Reshaping a nanobody against hydroxyisourate hydrolase

A tryptophan flanked by two arginines sits on a beta strand of hydroxyisourate hydrolase from Actinomycetes, our target. Together with the neighboring strands, it offers a binder a mix of greasy and charged side chains.

The target sequence is: MVLSVEVVDCSFGMAAADVGVVLTRQVGLRWRELASGRTGTDGRLAIWTEPTIDAGIYQLAVDLDGYYSILGAVPLHPRAVVEFRVADPDADLHLPLMVTSNSYLSYRGCG

The starting binder is this 113-residue nanobody: QVQLQESGGGLVQPGGSLRLSCAASGTLSISPYMGWYRQAPGKERELVASILGVDRLDYAESVEGRFTISRDNVKNTLYLQMNSLKPEDTAMYYCRDIFRDSWGQGTQVTVSS

The predicted pose of the binder on its target:
Amino acid sequence: MVLSVEVVDCSFGMAAADVGVVLTRQVGLRWRELASGRTGTDGRLAIWTEPTIDAGIYQLAVDLDGYYSILGAVPLHPRAVVEFRVADPDADLHLPLMVTSNSYLSYRGCG
Amino acid sequence: QVQLQESGGGLVQPGGSLRLSCAASGTLSISPYMGWYRQAPGKERELVASILGVDRLDYAESVEGRFTISRDNVKNTLYLQMNSLKPEDTAMYYCRDIFRDSWGQGTQVTVSS
């Protein structure tokens, strides 16, 4: 599976570049880091997991403090955390995150 | 920005204990996504232990039950308590803020009989 993440700064209608992202997976009563990375200049990060991502419950964490500190702002949410289910580990998944300094919106995108 | 500095490494006999510290400085506090990594000579850097947000800990199988990761938010410091040390634990140990991809310089741990 390829998990693609996109972060868009909706205050200016532009890609949020160089934003820290961590993907974790629930394993029993514990959580494991599966991947981490930073968005590119297009605000995107593609995460390829080896071995194959299993069905299960995941969290995507996005570092808004880090991003907005470069812009000289203090965001309402220090980070965005999106818990989501992977039901079909063979299907690609696209997770856009639209952010402002006071809000974020997560949904399943086409991608 | 966060800057990280490890300390507390040294030479210890098998079965001994060490406590590593990772002091953070800069304009931001350490993130909730922090980890300890180690690299033995000729080997790849590997995860030892991590804090993955609030109350979520992950340990490498080789250290589980022997090592404990913790943090002190007042001191802005990450810790690794290492007990029952074995020669295979010999490595350079690094602190990382995963969100910011910031690494410390490392502290050497040597377990030798």

Every structure and binding outcome here comes from computer prediction, and none has been measured. Residues are numbered sequentially along each chain, without an antibody numbering scheme.

In the starting model, Phe99 in the binder's third binding loop, CDR3, lies against target Gly20, Val22, Ala61, Val62, Asp63 and Arg79. CDR1 sits alongside it, while CDR2 meets the target's tryptophan, Trp31. Each variant is built from and compared with the parent, meaning the best design so far, and its swaps are kept only if it takes over that role.

The first variant combines Leu28→His, Asp58→Trp and Arg100→His. In the parent, Leu28 touches target Ser69, Asp58 grazes the target's Trp31 strand, and Arg100 forms a salt bridge with target Asp63. If these swaps are made, the binder is predicted to bind far worse. No reliable bound arrangement emerges, and the blame cannot be assigned to any one swap.

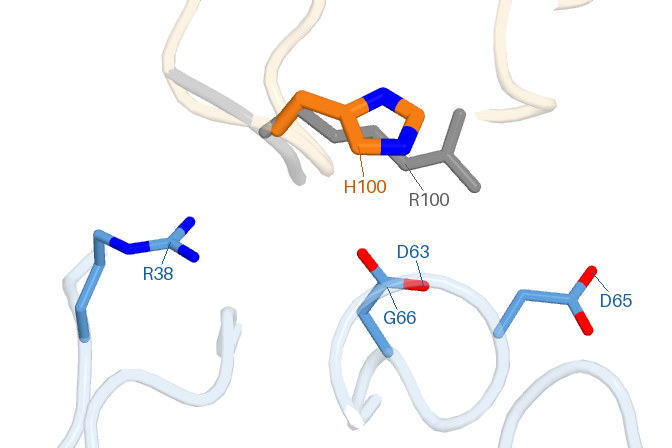
Arg100→His overlaid on the parent's pose, with the old side chain gray, the new one orange, and target Arg38, Asp63, Asp65 and Gly66 blue. Dashes in these pictures mark polar contacts in a single prediction; some don't hold up in repeat predictions, and the text doesn't count them.

Leu28→Asp changes only the CDR1 leucine resting on target Ser69. What it does, basically, is reduce predicted binding. The aspartate finds no steady partner, and although the binder gains contacts with target Trp31 and Glu33, its salt bridge to target Asp63 disappears. A negative charge may be unwelcome near this acidic stretch of the target.

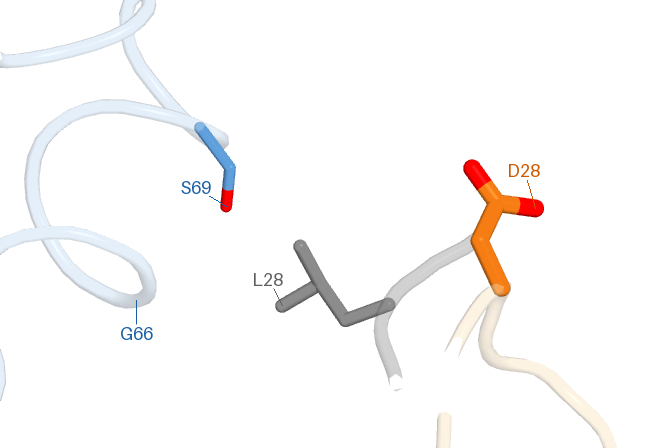
Leu28→Asp beside target Gly66 and Ser69.

Val54→Gly removes a CDR2 side chain that has no lasting contact with the target. Here's the deal with this variant: it is predicted to bind better, and it becomes the parent. The glycine makes no steady contact either, so contacts don't explain the gain. Perhaps its flexible backbone lets the loop turn more comfortably.

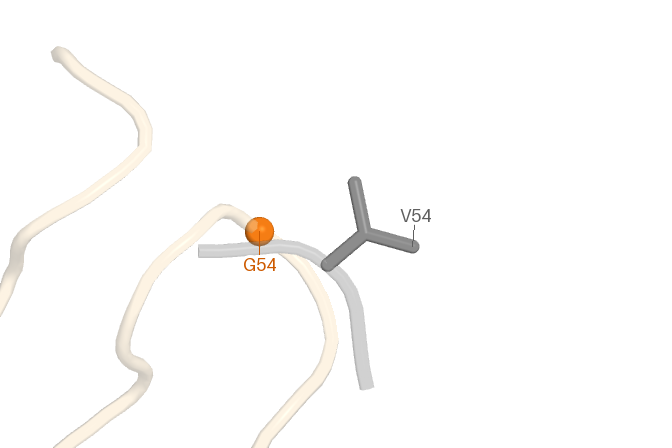
Val54→Gly, with no target residue close enough to draw.

Next come Leu28→Phe in CDR1 with Arg96→Lys and Ile98→Arg in CDR3. The parent's Arg96 hydrogen-bonds to target Ser36, and its Ile98 leans on target Glu33. Once these swaps are made, the binder is expected to grip far more loosely. The model cannot place it with confidence, and the three effects cannot be separated.

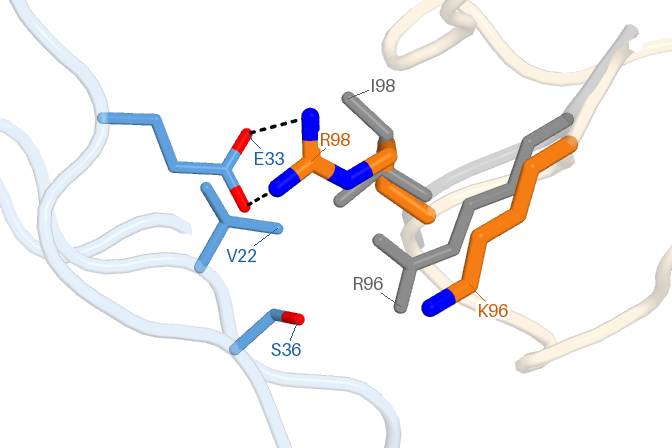
Ile98→Arg and Arg96→Lys with target Val22, Glu33 and Ser36.

Tyr33→Phe takes the hydroxyl off a CDR1 ring that rests against target Val22 and Ala61. This swap worsens modelled binding. The ring keeps both partners, and binder Phe99 even adds target Val21, so the contacts offer no clear explanation. The hydroxyl may suit the polar surroundings of this hydrophobic patch.

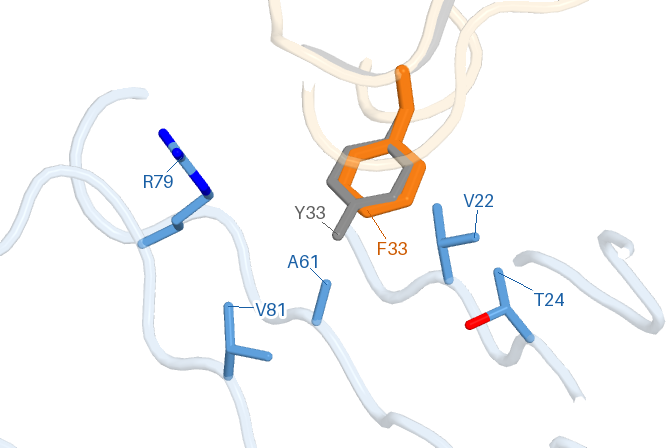
Tyr33→Phe among target Val22, Thr24, Ala61, Arg79 and Val81.

Asp58→Phe puts an aromatic ring in CDR2, where the aspartate only brushes target Trp31 and Arg32. The computed effect on target engagement is a large reduction, with no dependable docking arrangement. An acid probably suits the nearby target arginines better than a greasy ring does, even when direct contact is light.

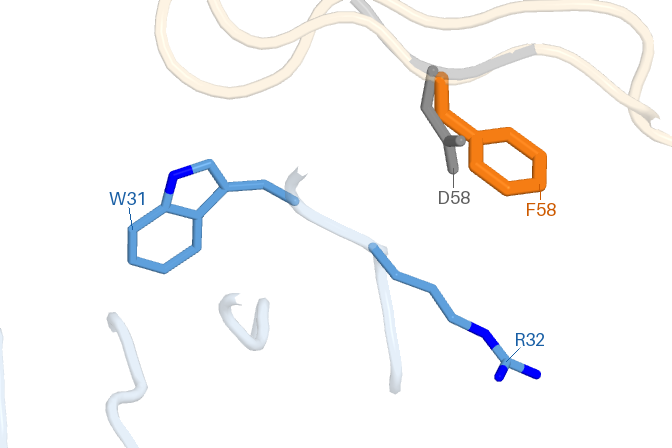
Asp58→Phe next to target Trp31 and Arg32.

Tyr33→Leu trades the ring over target Val22 and Ala61 for a branched side chain. If this swap is made, predicted binding is far worse, and the binder's placement becomes uncertain. Taken with the milder loss from phenylalanine, this suggests that both the flat ring and its hydroxyl matter.

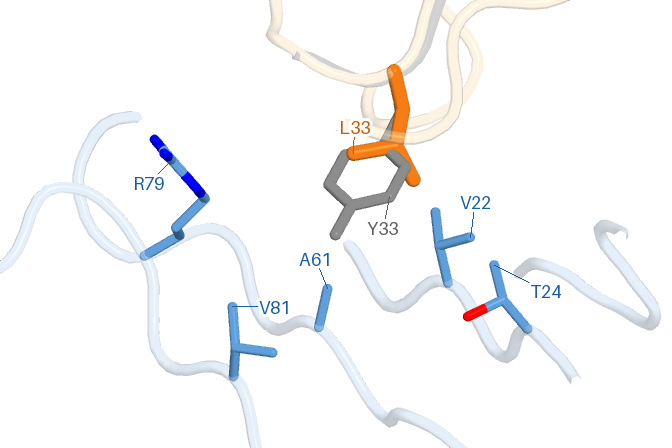
Tyr33→Leu overlaid on the parent's pose, near target Val22, Ala61 and Arg79.

Leu52→Gly strips away a CDR2 side chain lying against target Arg32 and Glu33. What this does is sharply reduce predicted binding. Glycine holds no steady contact, and binder Ile98 also loses touch with target Glu33. Charged residues have hydrocarbon stems, and the leucine likely supplies useful packing against them.

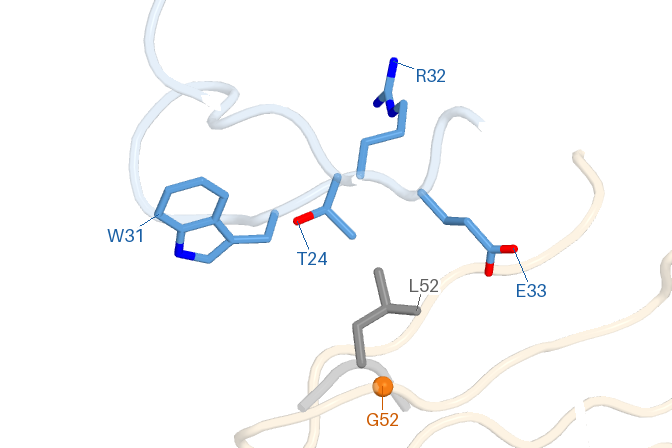
Leu52→Gly with target Thr24, Trp31, Arg32 and Glu33.

Asp58→Met offers a flexible, uncharged replacement for the aspartate skimming target Trp31 and Arg32. The story here is far worse predicted binding, with no convincing complex. Since methionine and phenylalanine fare alike, the trouble is probably lost charge or added bulk, and not the ring in particular.

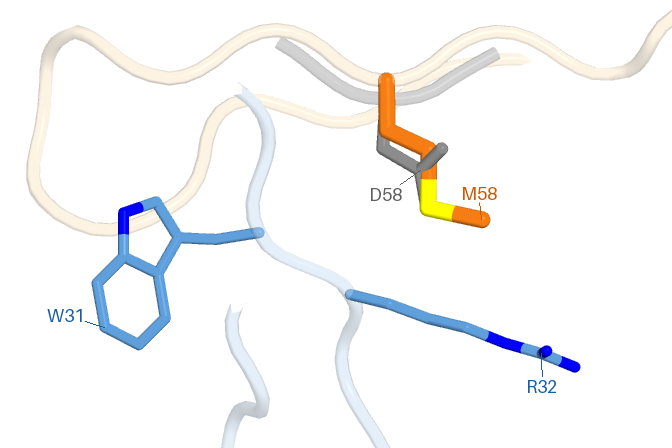
Asp58→Met beside target Trp31 and Arg32.

Arg56→Val shortens a CDR2 residue that lies against target Trp31 and hydrogen-bonds to target Gln59. With this swap made, the binder is expected to hold on far more loosely than the parent. It has no well-defined position on the target. Valine is plausibly too short to cover the tryptophan, and its side chain cannot form hydrogen bonds.

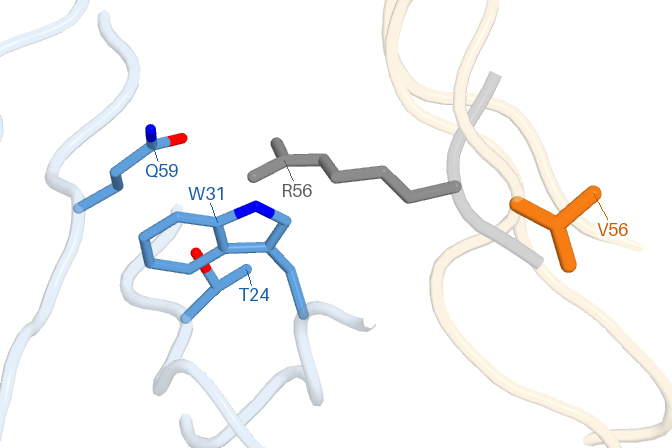
Arg56→Val with target Thr24, Trp31 and Gln59.

Consider Arg96→Leu, which replaces the CDR3 hydrogen-bond partner of target Ser36. It worsens binding in the model. The leucine makes no lasting contact, likely because a hydrocarbon tip has little to offer that serine or the target's nearby Glu33.

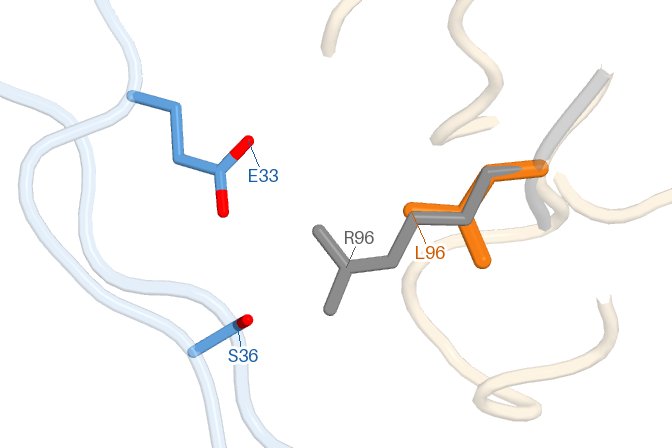
Arg96→Leu near target Glu33 and Ser36.

Ile30→Met alters a CDR1 residue with no steady hold on the target. The predicted effect is improved engagement, and this variant becomes the parent. Methionine also stays off the target, while binder Gln1 gains a hydrogen bond to the backbone of target Gly66. The benefit may be indirect, through the way the loop settles.

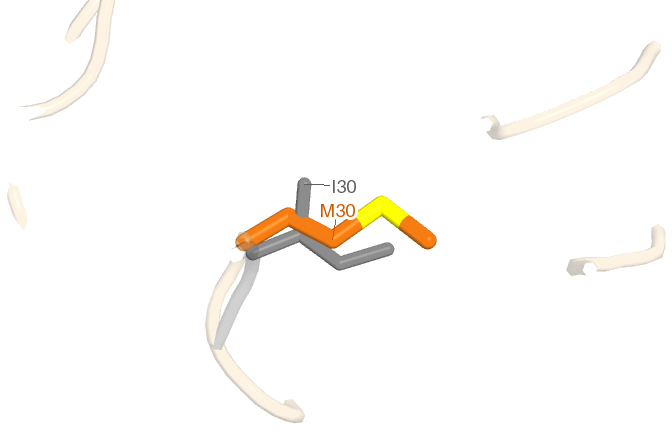
Ile30→Met, with no target residue near enough to show.

The next variant joins Pro32→Thr, Ile98→Arg and Phe99→Ser. Pro32 touches target Arg79, Ile98 touches target Glu33, and Phe99 covers the patch around target Val22 and Ala61. If all three are made, the binder is predicted to bind far worse, with no trustworthy placement. Losing the broadly packed phenylalanine is an obvious suspect, but no variant tests it alone.

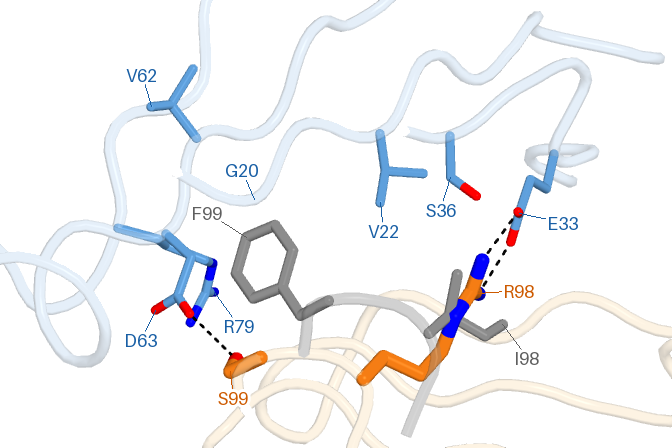
Phe99→Ser and Ile98→Arg with target Gly20, Val22, Glu33, Ser36, Val62, Asp63 and Arg79.

Ile98→Leu moves the branch point of the side chain resting on target Glu33. What it does is boost predicted binding, giving us a new parent. Leucine reaches target Val22 and Ser36 as well as Glu33. Binder Tyr37 and Ser50 gain hydrogen bonds to that glutamate, while binder Gln1 loses its bond. The new shape seems to let this face of the nanobody seat more snugly.

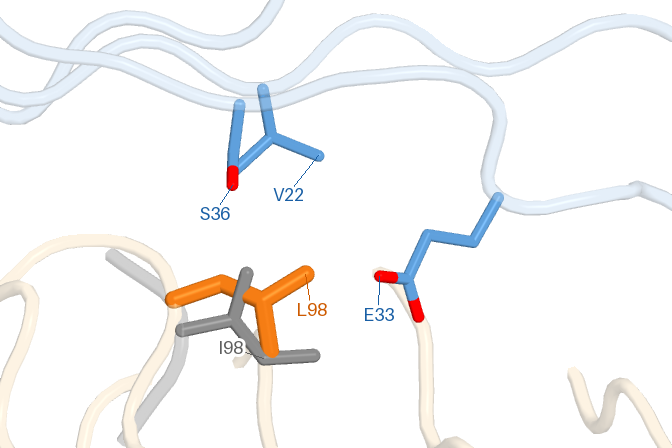
Ile98→Leu among target Val22, Glu33 and Ser36.

Leu28→Gly, Ser50→Thr and Arg56→Gln arrive together. In the parent, Leu28 grazes target Gly66 and Ser69, Ser50 in CDR2 bonds to target Glu33, and Arg56 meets target Trp31 and Gln59. Here's the deal with this trio: it is predicted to bind better, and all three swaps carry forward.

Gly28 has no steady contact, Thr50 only brushes target Glu33, and Gln56 keeps target Trp31 while giving up Gln59. Some other contacts with target Glu33 go, but binder Asp58 gains a salt bridge to target Arg30, and binder Tyr33 and Gly53 engage target Arg79. That redistribution may explain the gain, though no single swap can claim it.

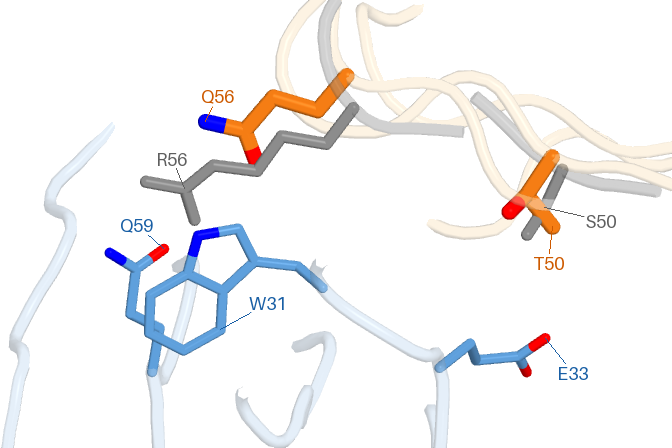
Arg56→Gln and Ser50→Thr with target Trp31, Glu33 and Gln59.

Gly53→Trp adds a large ring where the CDR2 backbone hydrogen-bonds to target Arg79. Once it is made, the binder is expected to grip more loosely than the parent. The ring lies against that arginine, but the backbone bond is gone, as is packing by binder Pro32 there and by binder Leu52 and Gln56 on target Trp31. Gln56 hydrogen-bonds to Trp31 instead. The added bulk probably displaces its neighbors.

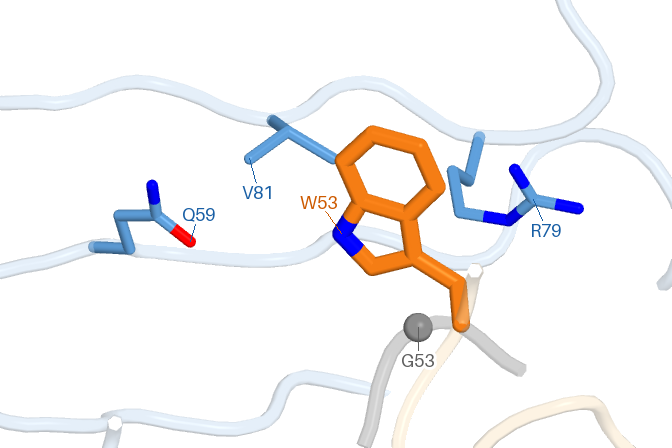
Gly53→Trp near target Gln59, Arg79 and Val81.

Consider Pro32→Gly, which removes the CDR1 proline nestled against target Arg79. It weakens computed binding. Glycine has no steady partner, binder Gly53 loses its bond to that arginine, and binder Leu52 slips off target Trp31. Proline likely contributes both packing and loop stiffness.

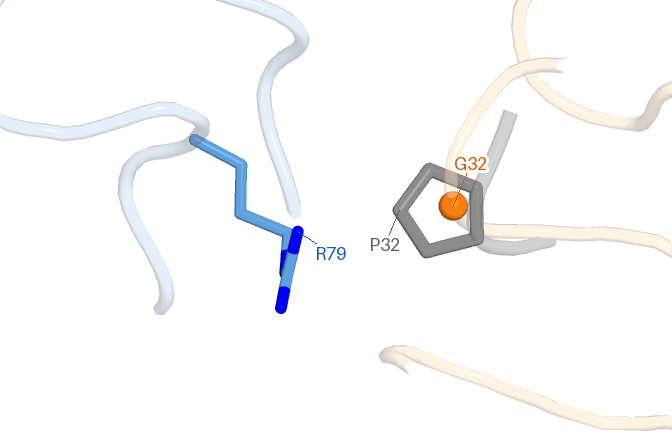
Pro32→Gly beside target Arg79.

Leu98→Trp enlarges the CDR3 residue now touching target Val22 and Glu33. The effect on modelled engagement is a steep drop. Tryptophan keeps only Glu33. Despite new CDR2 contacts with target Rg30, binder Tyr37 loses its bond to target Glu33, and binder Glu64 loses its salt bridge to that arginine. The ring appears too big to fit without shifting the interface.

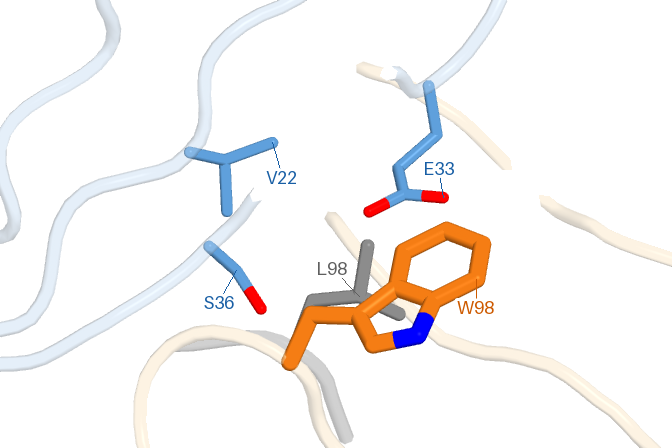
Leu98→Trp with target Val22, Glu33 and Ser36.

Arg96→Thr replaces an arginine that now forms a salt bridge with target Glu33 as well as bonding to target Ser36. If this swap is made, the binder is predicted to bind far worse, and its position is no longer reliable. Together with the leucine result, this suggests the site needs arginine's reach and charge.

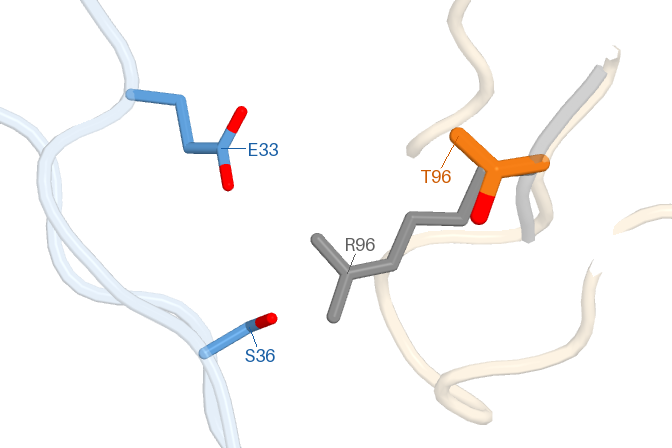
Arg96→Thr overlaid on the parent's pose, near target Glu33 and Ser36.

The best design overall carries Leu28→Gly, Ile30→Met, Ser50→Thr, Val54→Gly, Arg56→Gln and Ile98→Leu. It is predicted to bind far better than the starting nanobody, with a confidently modelled interface.

Its sequence is: QVQLQESGGGLVQPGGSLRLSCAASGTGSMSPYMGWYRQAPGKERELVATILGGDQLDYAESVEGRFTISRDNVKNTLYLQMNSLKPEDTAMYYCRDLFRDSWGQGTQVTVSS

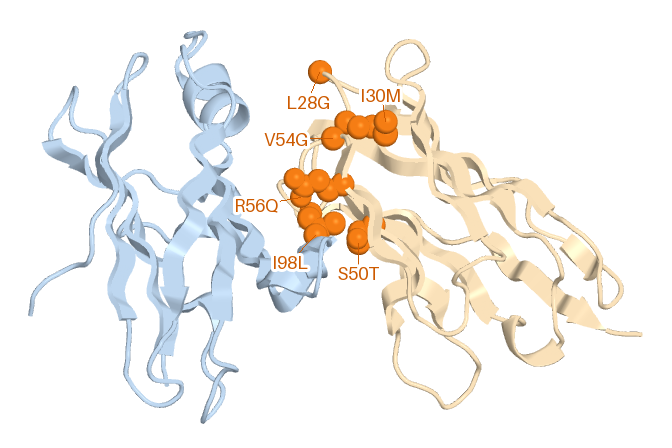
The whole final complex, with the target pale blue, the binder pale orange, and side chains that differ from the start as orange spheres.

So what does this target want? The predictions favor a hydrophobic center over target Val22 and Ala61, supplied by binder Phe99 and Tyr33, with Leu98 fitted alongside. Around it they favor matched polar partners: binder Arg96 and the framework's Tyr37 for target Glu33, binder Asp58 for target Arg30 and Arg32, and the framework's Glu64 for target Arg30. Binder Leu52 and a long polar residue at 56 cover target Trp31, while binder Pro32 and the backbone of Gly53 hold target Arg79. Away from direct contact, the models prefer methionine at binder position 30 and glycine at 54.

On the binder, the predictions argue against an aspartate at 28, greasy replacements for Asp58, tryptophan at 53 or 98, and trimming Pro32, Tyr33, Leu52 or Arg96, or cutting position 56 back to valine.